Side-chain changes in a minibinder against an ImmA/IrrE family metallo-endopeptidase

The target is an ImmA/IrrE family metallo-endopeptidase from Anaerovibrio.

Target sequence: MPMNNTAIRQYVQELIEKHNTCSPFQLAELCGIQLVYAPIKSLQGYYIKSSRIKIIVISTEADDAHLGYICAHELGHALLHDKINMHYLTTKSYFPAGRYEREADVFATELMLAGSMEAGCHYEDFSIYDFMRSNGIPEKVAEALSTYHTNL

Starting binder sequence: MSKSEIREVGETMAEATVEHFKGNPIIKLDATVEESPKTGNLYVRFEITQPGLEPEIAKADLSKLQ

Computed backbone of the complex, before any changes:
Amino acid sequence: MPMNNTAIRQYVQELIEKHNTCSPFQLAELCGIQLVYAPIKSLQGYYIKSSRIKIIVISTEADDAHLGYICAHELGHALLHDKINMHYLTTKSYFPAGRYEREADVFATELMLAGSMEAGCHYEDFSIYDFMRSNGIPEKVAEALSTYHTNL
Amino acid sequence: MSKSEIREVGETMAEATVEHFKGNPIIKLDATVEESPKTGNLYVRFEITQPGLEPEIAKADLSKLQ
Repeated sequence: MPMNNTAIRQYVQELIEKHNTCSPFQLAELCGIQLVYAPIKSLQGYYIKSSRIKIIVISTEADDAHLGYICAHELGHALLHDKINMHYLTTKSYFPAGRYEREADVFATELMLAGSMEAGCHYEDFSIYDFMRSNGIPEKVAEALSTYHTNL
Repeated sequence: MSKSEIREVGETMAEATVEHFKGNPIIKLDATVEESPKTGNLYVRFEITQPGLEPEIAKADLSKLQ
């Protein structure tokens, strides 16, 4: 079932409360997901699953400032898209490939921003775009989502 | 990316993942880069073995790197 951005934000808040952490790395581990680091130059991260094992691969070639975001993005796939039974969606429903990536980006953005707000950071003196960038959110994602976050 | 470059990415993923599980007392993981006979697309095939359980296959599709 598709999740709107408000539903994803609520899911992230509940996840943080359940596990008492905003760290995407700690959340991945607490959810039973293996973290693998690999020197991959053309890829930032990847999510791999079977019925018994979930793995997030993070590129060691990625910018250190973005590692938290990369982990959070793949965690979004692991938590939001693993629970969707694609058989519901097969014959009459078409979801553009971009929808799933957008939901993972929203998940990651909400998680990274929640961590910053928990640390006492406020963005009243900065644009929401600049606040996103300072929290490791990539330029293209911050451009796409900054207008959505006008309700913060 | 050329197919040979995509294969190199897959082999790096495979090697790192195998190394991560090296010495794991419960999980044995093997991985190979393979090509779909139907599409020609590359993927990493992971074979996961645990005591008392049937082997399980997971695949990481590399086609989006094209």

All structures and binding changes described here are computed predictions, not experimental observations.

Round 1. With the starting binder as the template, the best design so far, what does the binder substitution Asp61Ala do?

Prediction: Predicted affinity falls, and the template stays. Asp61, in the binder's third strand, makes a backbone hydrogen bond to target Tyr46. Alanine loses it and only grazes target Leu89. Although the bond involves backbone, the aspartate side chain may help position it.

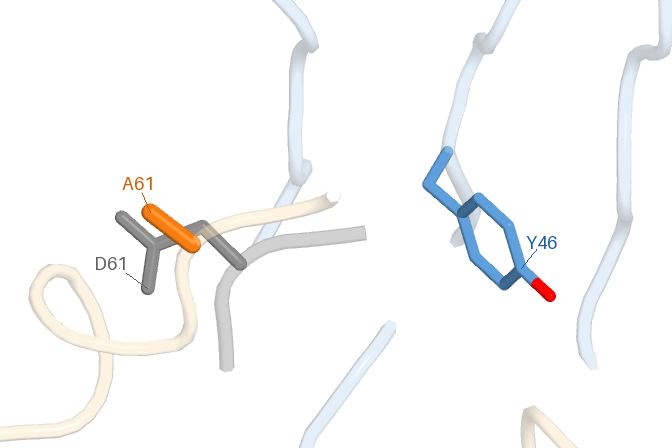
Asp61Ala beside target Tyr46, with the old side chain gray, the new one orange and the target blue. Only one of the repeated predictions is pictured each time, with dashes for its possible hydrogen bonds; only those that persist from model to model count as bonds in the text.

Round 2. How does the binder fare with Met13Ser, Ile48Val and Glu56Asp?

Prediction: It ranks far lower and is discarded. In the template, helix residue Met13 rests against target Ile40, Leu43 and Tyr46, and second-strand Ile48 meets target Ile53. Third-strand Glu56 hydrogen-bonds to target Ser50 and Ser51 and forms a salt bridge with Arg52. Each replacement is shorter and may fail to reach its partners, but the variant has no reliable pose, and no single substitution can be blamed.

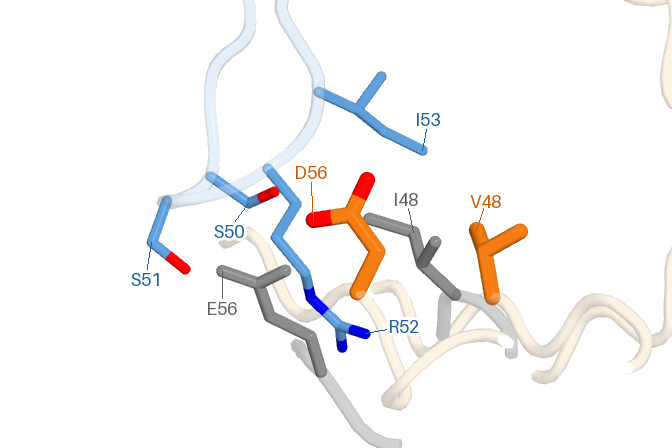
Glu56Asp and Ile48Val overlaid on the earlier pose, with target Ser50, Ser51, Arg52 and Ile53.

Round 3. What follows from Met13Ile alone?

Prediction: The variant is predicted to bind more weakly, so Met13 stays. Its placement on the target is uncertain. Isoleucine remains hydrophobic but branches near the backbone, and perhaps cannot reach among target Ile40, Leu43 and Tyr46 as flexible methionine does.

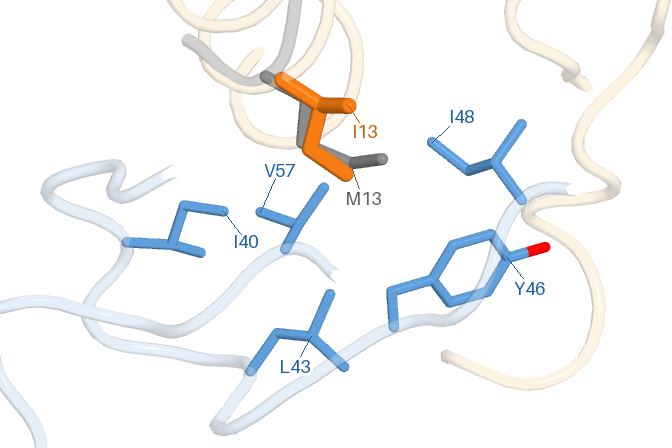
Met13Ile among target Ile40, Leu43, Tyr46, Ile48 and Val57.

Round 4. What happens with Ile26Lys, Glu54Pro and Lys64Pro, all in binder loops?

Prediction: The set is predicted to stabilize the complex, and this design becomes the template. Position 26 has no lasting target contact either way. Pro54 preserves the backbone hydrogen bond to target Arg52, while position 64 trades target Tyr46 for Leu89. The prolines may stiffen their loops in a useful shape, but the individual contributions cannot be separated.

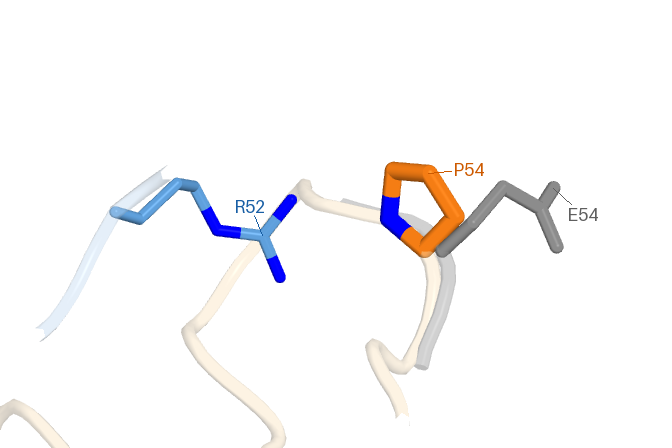
Glu54Pro next to target Arg52.

Round 5. What do Gln50Asp, Glu56Tyr and Leu65Arg do together?

Prediction: The design ranks lower and is set aside. Loop position 50 loses its hydrogen bond to target Arg52 and its contact with Ile53. Tyr56 lies against target Ser50 and Arg52 without glutamate's polar bonds. Loop position 65, previously in only faint contact, gains a salt bridge to target Glu74 and a hydrogen bond to His77. The binder shifts, its His20 gaining a hydrogen bond to target Gln34 and its Lys59 losing a backbone bond to target His87. The gains apparently do not cover the losses.

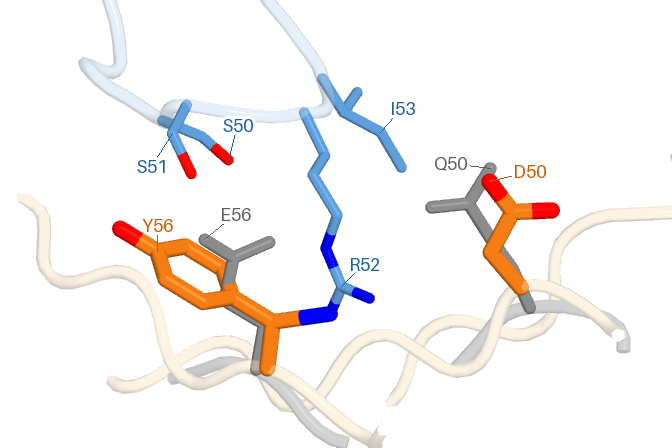
Glu56Tyr and Gln50Asp with target Ser50, Ser51, Arg52 and Ile53.

Round 6. How does Glu56Tyr behave by itself?

Prediction: Predicted affinity falls steeply, and Glu56 is retained. No dependable pose emerges. A bulky, neutral ring probably cannot replace a carboxylate that both accepts hydrogen bonds from the target serines and pairs with positively charged Arg52.

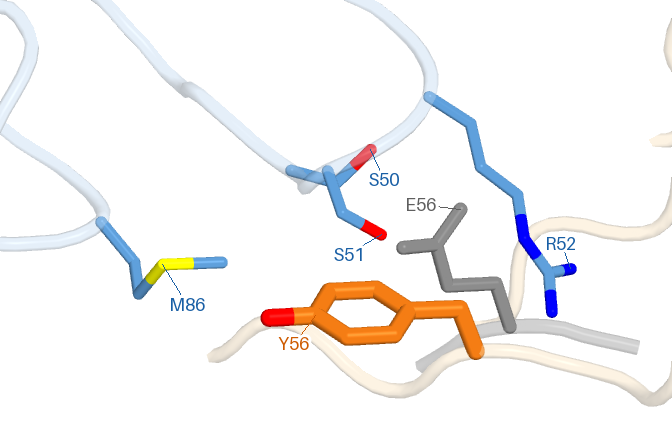
Glu56Tyr with target Ser50, Ser51, Arg52 and Met86.

Round 7. What is the effect of Thr12Trp in the binder's helix?

Prediction: It is predicted to destabilize the complex greatly and is dropped. Thr12 sits against target Ile40, whereas the tryptophan variant cannot be placed with confidence. The space between helix and target may be too tight for an indole ring.

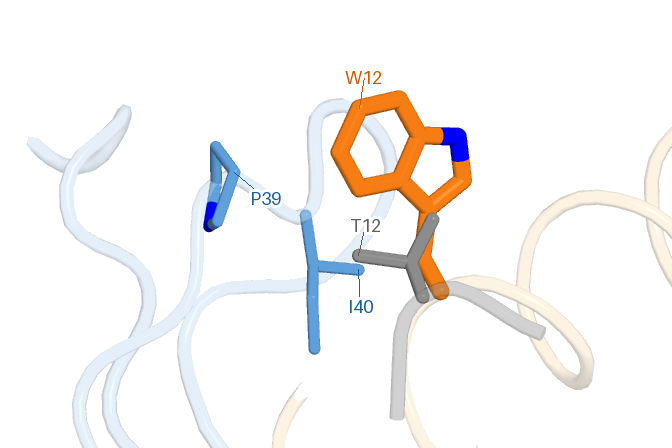
Thr12Trp beside target Pro39 and Ile40.

Round 8. Where does Leu29Ala, in the binder's first strand, rank?

Prediction: It ranks far lower, leaving the template unchanged. Leu29 only brushes target Ile55, and the variant's pose is unresolved, so contacts do not explain the size of the loss. Leucine may instead support the binder's own core.

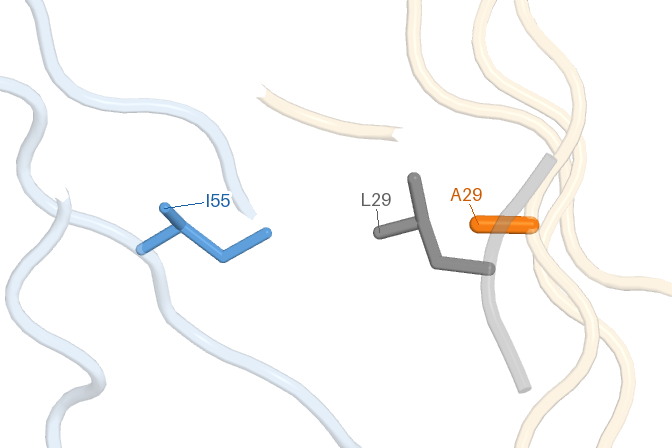
Leu29Ala near target Ile55.

Round 9. What comes of combining Gln50Leu, Pro55Lys and Lys59Ile?

Prediction: Predicted affinity is about the same, and none is carried forward. Leu50 exchanges the hydrogen bond to target Arg52 for packing and still meets Ile53. Loop position 55 remains without a steady partner, and third-strand Ile59 adds packing to its backbone bond with target His87. Binder Leu65 gains contact with target Leu89, but binder Ala16, Pro54 and Glu56 lose interactions with target Ala38, Arg52 and Ser51, respectively. These changes may roughly cancel.

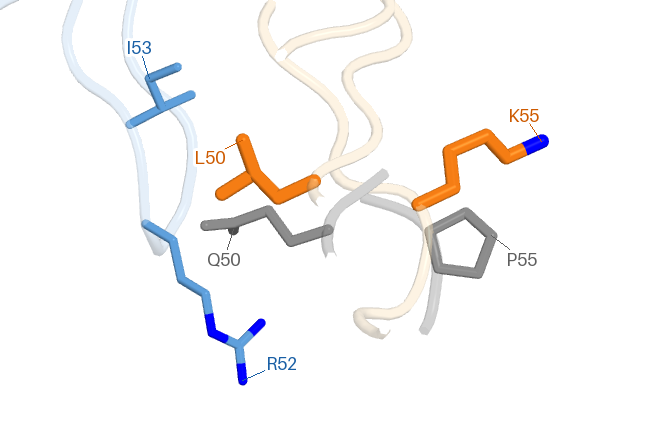
Gln50Leu and Pro55Lys with target Arg52 and Ile53.

Round 10. How does the binder respond to Leu29Lys?

Prediction: It is predicted to bind much more weakly, so leucine stays. The template has only a light contact here, with target Ile55, and the variant yields no trustworthy pose. A charge would be costly if this side chain belongs to the binder's hydrophobic interior.

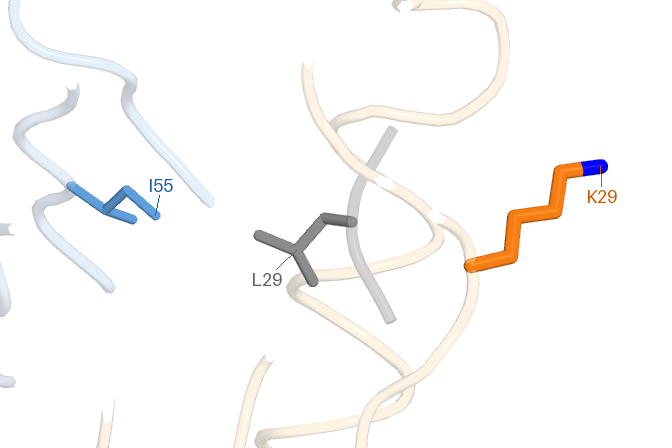
Leu29Lys overlaid on the earlier pose, near target Ile55.

Round 11. What results from Glu5Arg, Phe21Trp and Ile48Phe?

Prediction: Predicted affinity falls sharply, and the set is discarded. In the template's helix, Glu5 has no regular target partner, while Phe21 leans on target Gln34 and Ile55. Binder Ile48 meets target Ile53. Larger side chains at 21 and 48 could crowd this patch, though an uncertain pose and simultaneous changes leave the cause open.

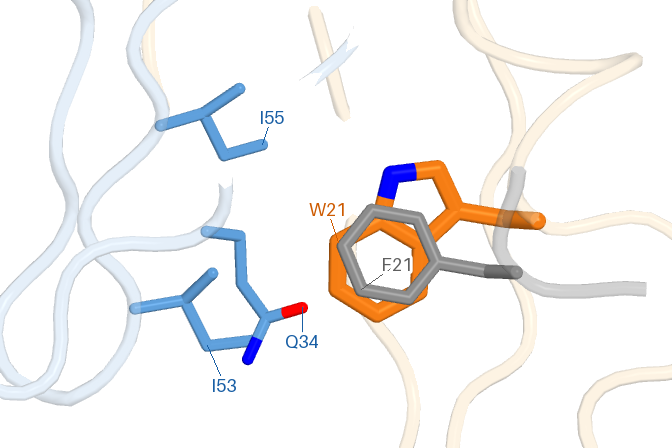
Phe21Trp with target Gln34, Ile53 and Ile55.

Round 12. How do His20Ser, Leu53Phe and Glu56Val affect the complex?

Prediction: They are predicted to destabilize it and are not kept. Helix position 20 still touches target Val36, and binder loop position 53 still lies along target Arg52. Val56 retains only packing against target Ser50. Losing glutamate's hydrogen bonds and salt bridge is a plausible cause, although this round does not isolate it.

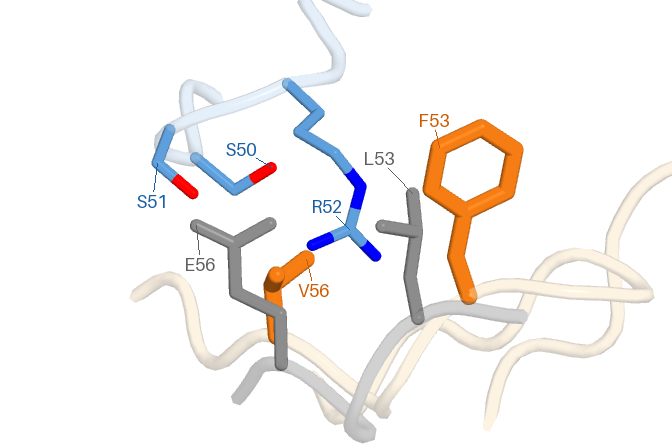
Glu56Val and Leu53Phe with target Ser50, Ser51 and Arg52.

Round 13. What does binder Ile48Ala do alone?

Prediction: The variant ranks far lower, so isoleucine remains. Alanine still touches target Ile53, and binder His20 even gains a hydrogen bond to target Gln34, so the contacts alone do not explain the drop. A methyl group probably leaves hydrophobic space unfilled, at the interface or within the binder.

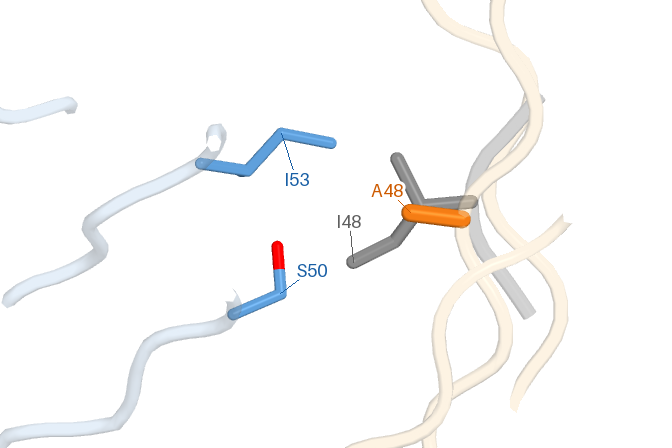
Ile48Ala beside target Ser50 and Ile53.

Round 14. What happens with Phe46Met in the binder's second strand?

Prediction: Predicted affinity rises, and Met46 enters the template. Both side chains contact target Ile48. Elsewhere, binder His20 gains a hydrogen bond to target Gln34, and binder Ala60 settles against target Tyr46. A flexible chain in place of a rigid ring may let the surrounding surfaces fit more closely.

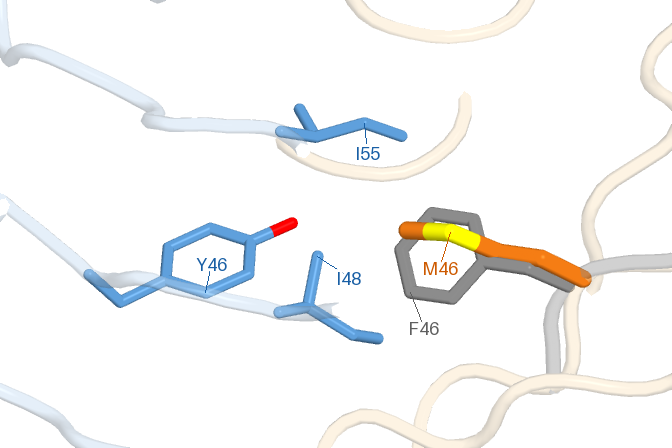
Phe46Met with target Tyr46, Ile48 and Ile55.

Round 15. How does the helix substitution Thr17Leu fare?

Prediction: The design is predicted to bind more tightly and becomes the template. Thr17 only skims target Val36 and Ile55, whereas leucine packs against both. Its longer, wholly nonpolar side chain appears to fill a gap over these hydrophobic strand residues.

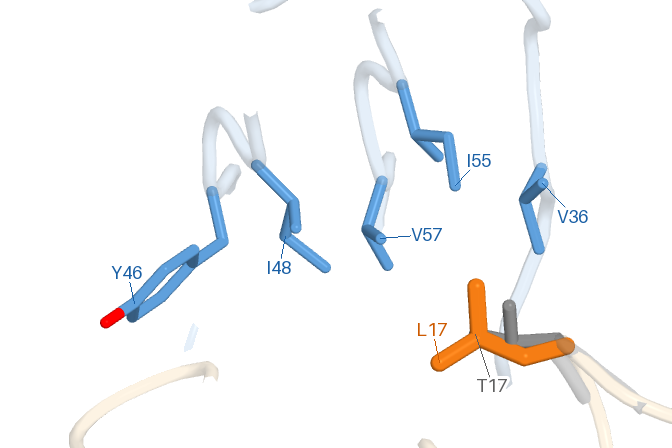
Thr17Leu among target Val36, Tyr46, Ile48, Ile55 and Val57.

Round 16. What is the effect of Leu29Val?

Prediction: The ranking hardly moves, and the template keeps Leu29. Valine gives up the faint contact with target Ile55, which binder Met46 now reaches. Alongside the alanine and lysine results, this suggests that position 29 needs some hydrophobic bulk for the binder's fold more than it needs a target contact.

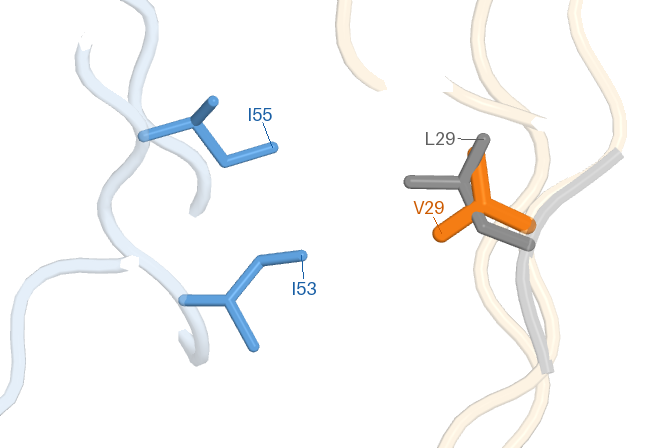
Leu29Val near target Ile53 and Ile55.

Round 17. What follows from Glu56Arg?

Prediction: The complex is predicted to be less stable, and glutamate stays. Arg56 hydrogen-bonds to target Ser51 but loses Ser50 and the salt bridge to Arg52. Binder Ile48 also parts from target Ile53, and binder Pro54 loses its backbone bond to Arg52. Repulsion between the arginines may loosen this region.

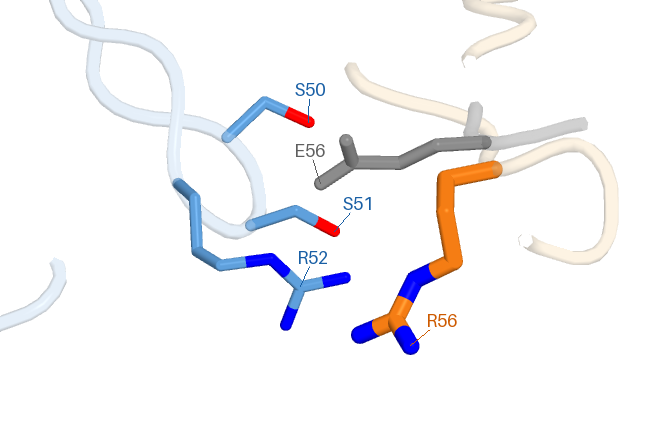
Glu56Arg with target Ser50, Ser51 and Arg52.

Round 18. Where does a design with Met13Phe, Leu53Asp and Glu56Arg rank?

Prediction: It ranks far lower and is discarded. In the template, Met13 contacts target Ile40 and Tyr46, while Leu53 and Glu56 engage target Arg52. The variant has no credible pose to compare. Glu56Arg alone costs less, so the rigid ring at 13, the charge at 53 or both probably add to the loss.

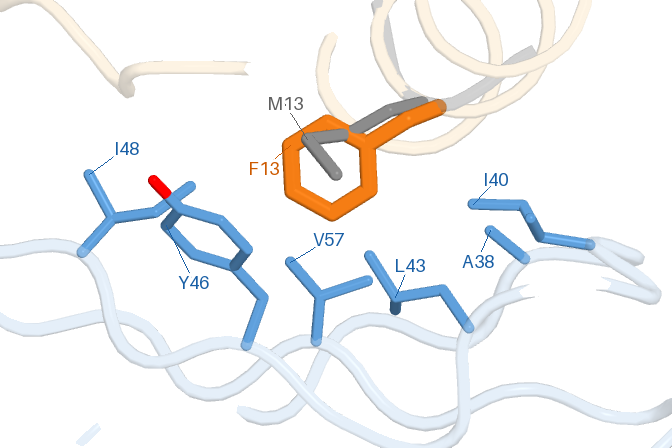
Met13Phe overlaid on the earlier pose, among target Ala38, Ile40, Leu43, Tyr46, Ile48 and Val57.

Round 19. What does His20Tyr do?

Prediction: Predicted affinity is essentially unchanged, and His20 stays. Tyrosine keeps the hydrogen bond to target Gln34 and the contact with Val36, adds packing against Gln34, and loses the bond to the backbone of target Leu35. Binder Val9 also reaches target Leu43. Either polar aromatic ring seems to suit this site.

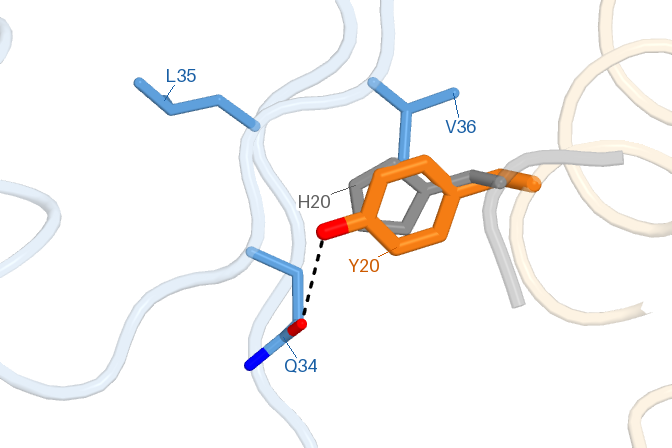
His20Tyr with target Gln34, Leu35 and Val36.

The best design overall is the template from round 15, which ranks far higher than the start and carries Thr17Leu, Ile26Lys, Phe46Met, Glu54Pro and Lys64Pro.

Final binder sequence: MSKSEIREVGETMAEALVEHFKGNPKIKLDATVEESPKTGNLYVRMEITQPGLPPEIAKADLSPLQ

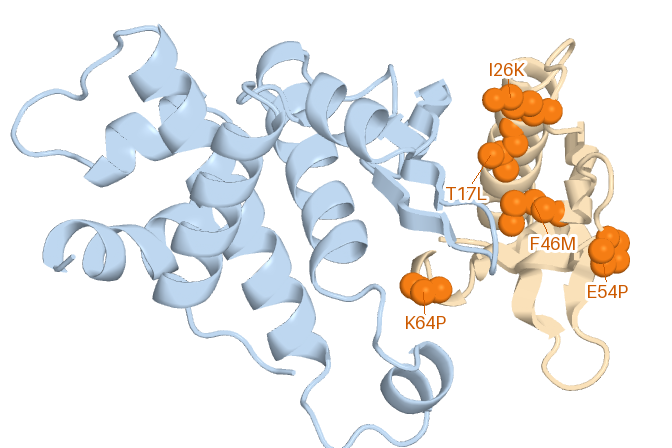
The whole final complex, with the target pale blue, the binder pale orange and side chains that differ from the start as orange spheres.

Against this target, the predictions favor well-fitted hydrophobic side chains over its strands and neighboring loops. These are leucine at binder position 17 against target Val36 and Ile55, methionine at 13 against target Ile40 and Tyr46, methionine at 46 against target Ile48, and isoleucine at 48 against target Ile53. Binder Phe21 extends this surface over target Gln34 and Ile55.

The favored polar anchor is glutamate at binder position 56, facing target Ser50, Ser51 and Arg52. A hydrogen-bonding ring at 20 suits target Gln34, and binder Pro54 and Asp61 supply backbone bonds to target Arg52 and Tyr46. The loop substitutions at 26, 54 and 64 are supported only as a group.

The predictions disfavor replacing binder Glu56, putting isoleucine at 13 or tryptophan at 12, and trimming 48 or 61 to alanine. They also favor leucine or valine over alanine or lysine at 29, even though that position scarcely meets the target.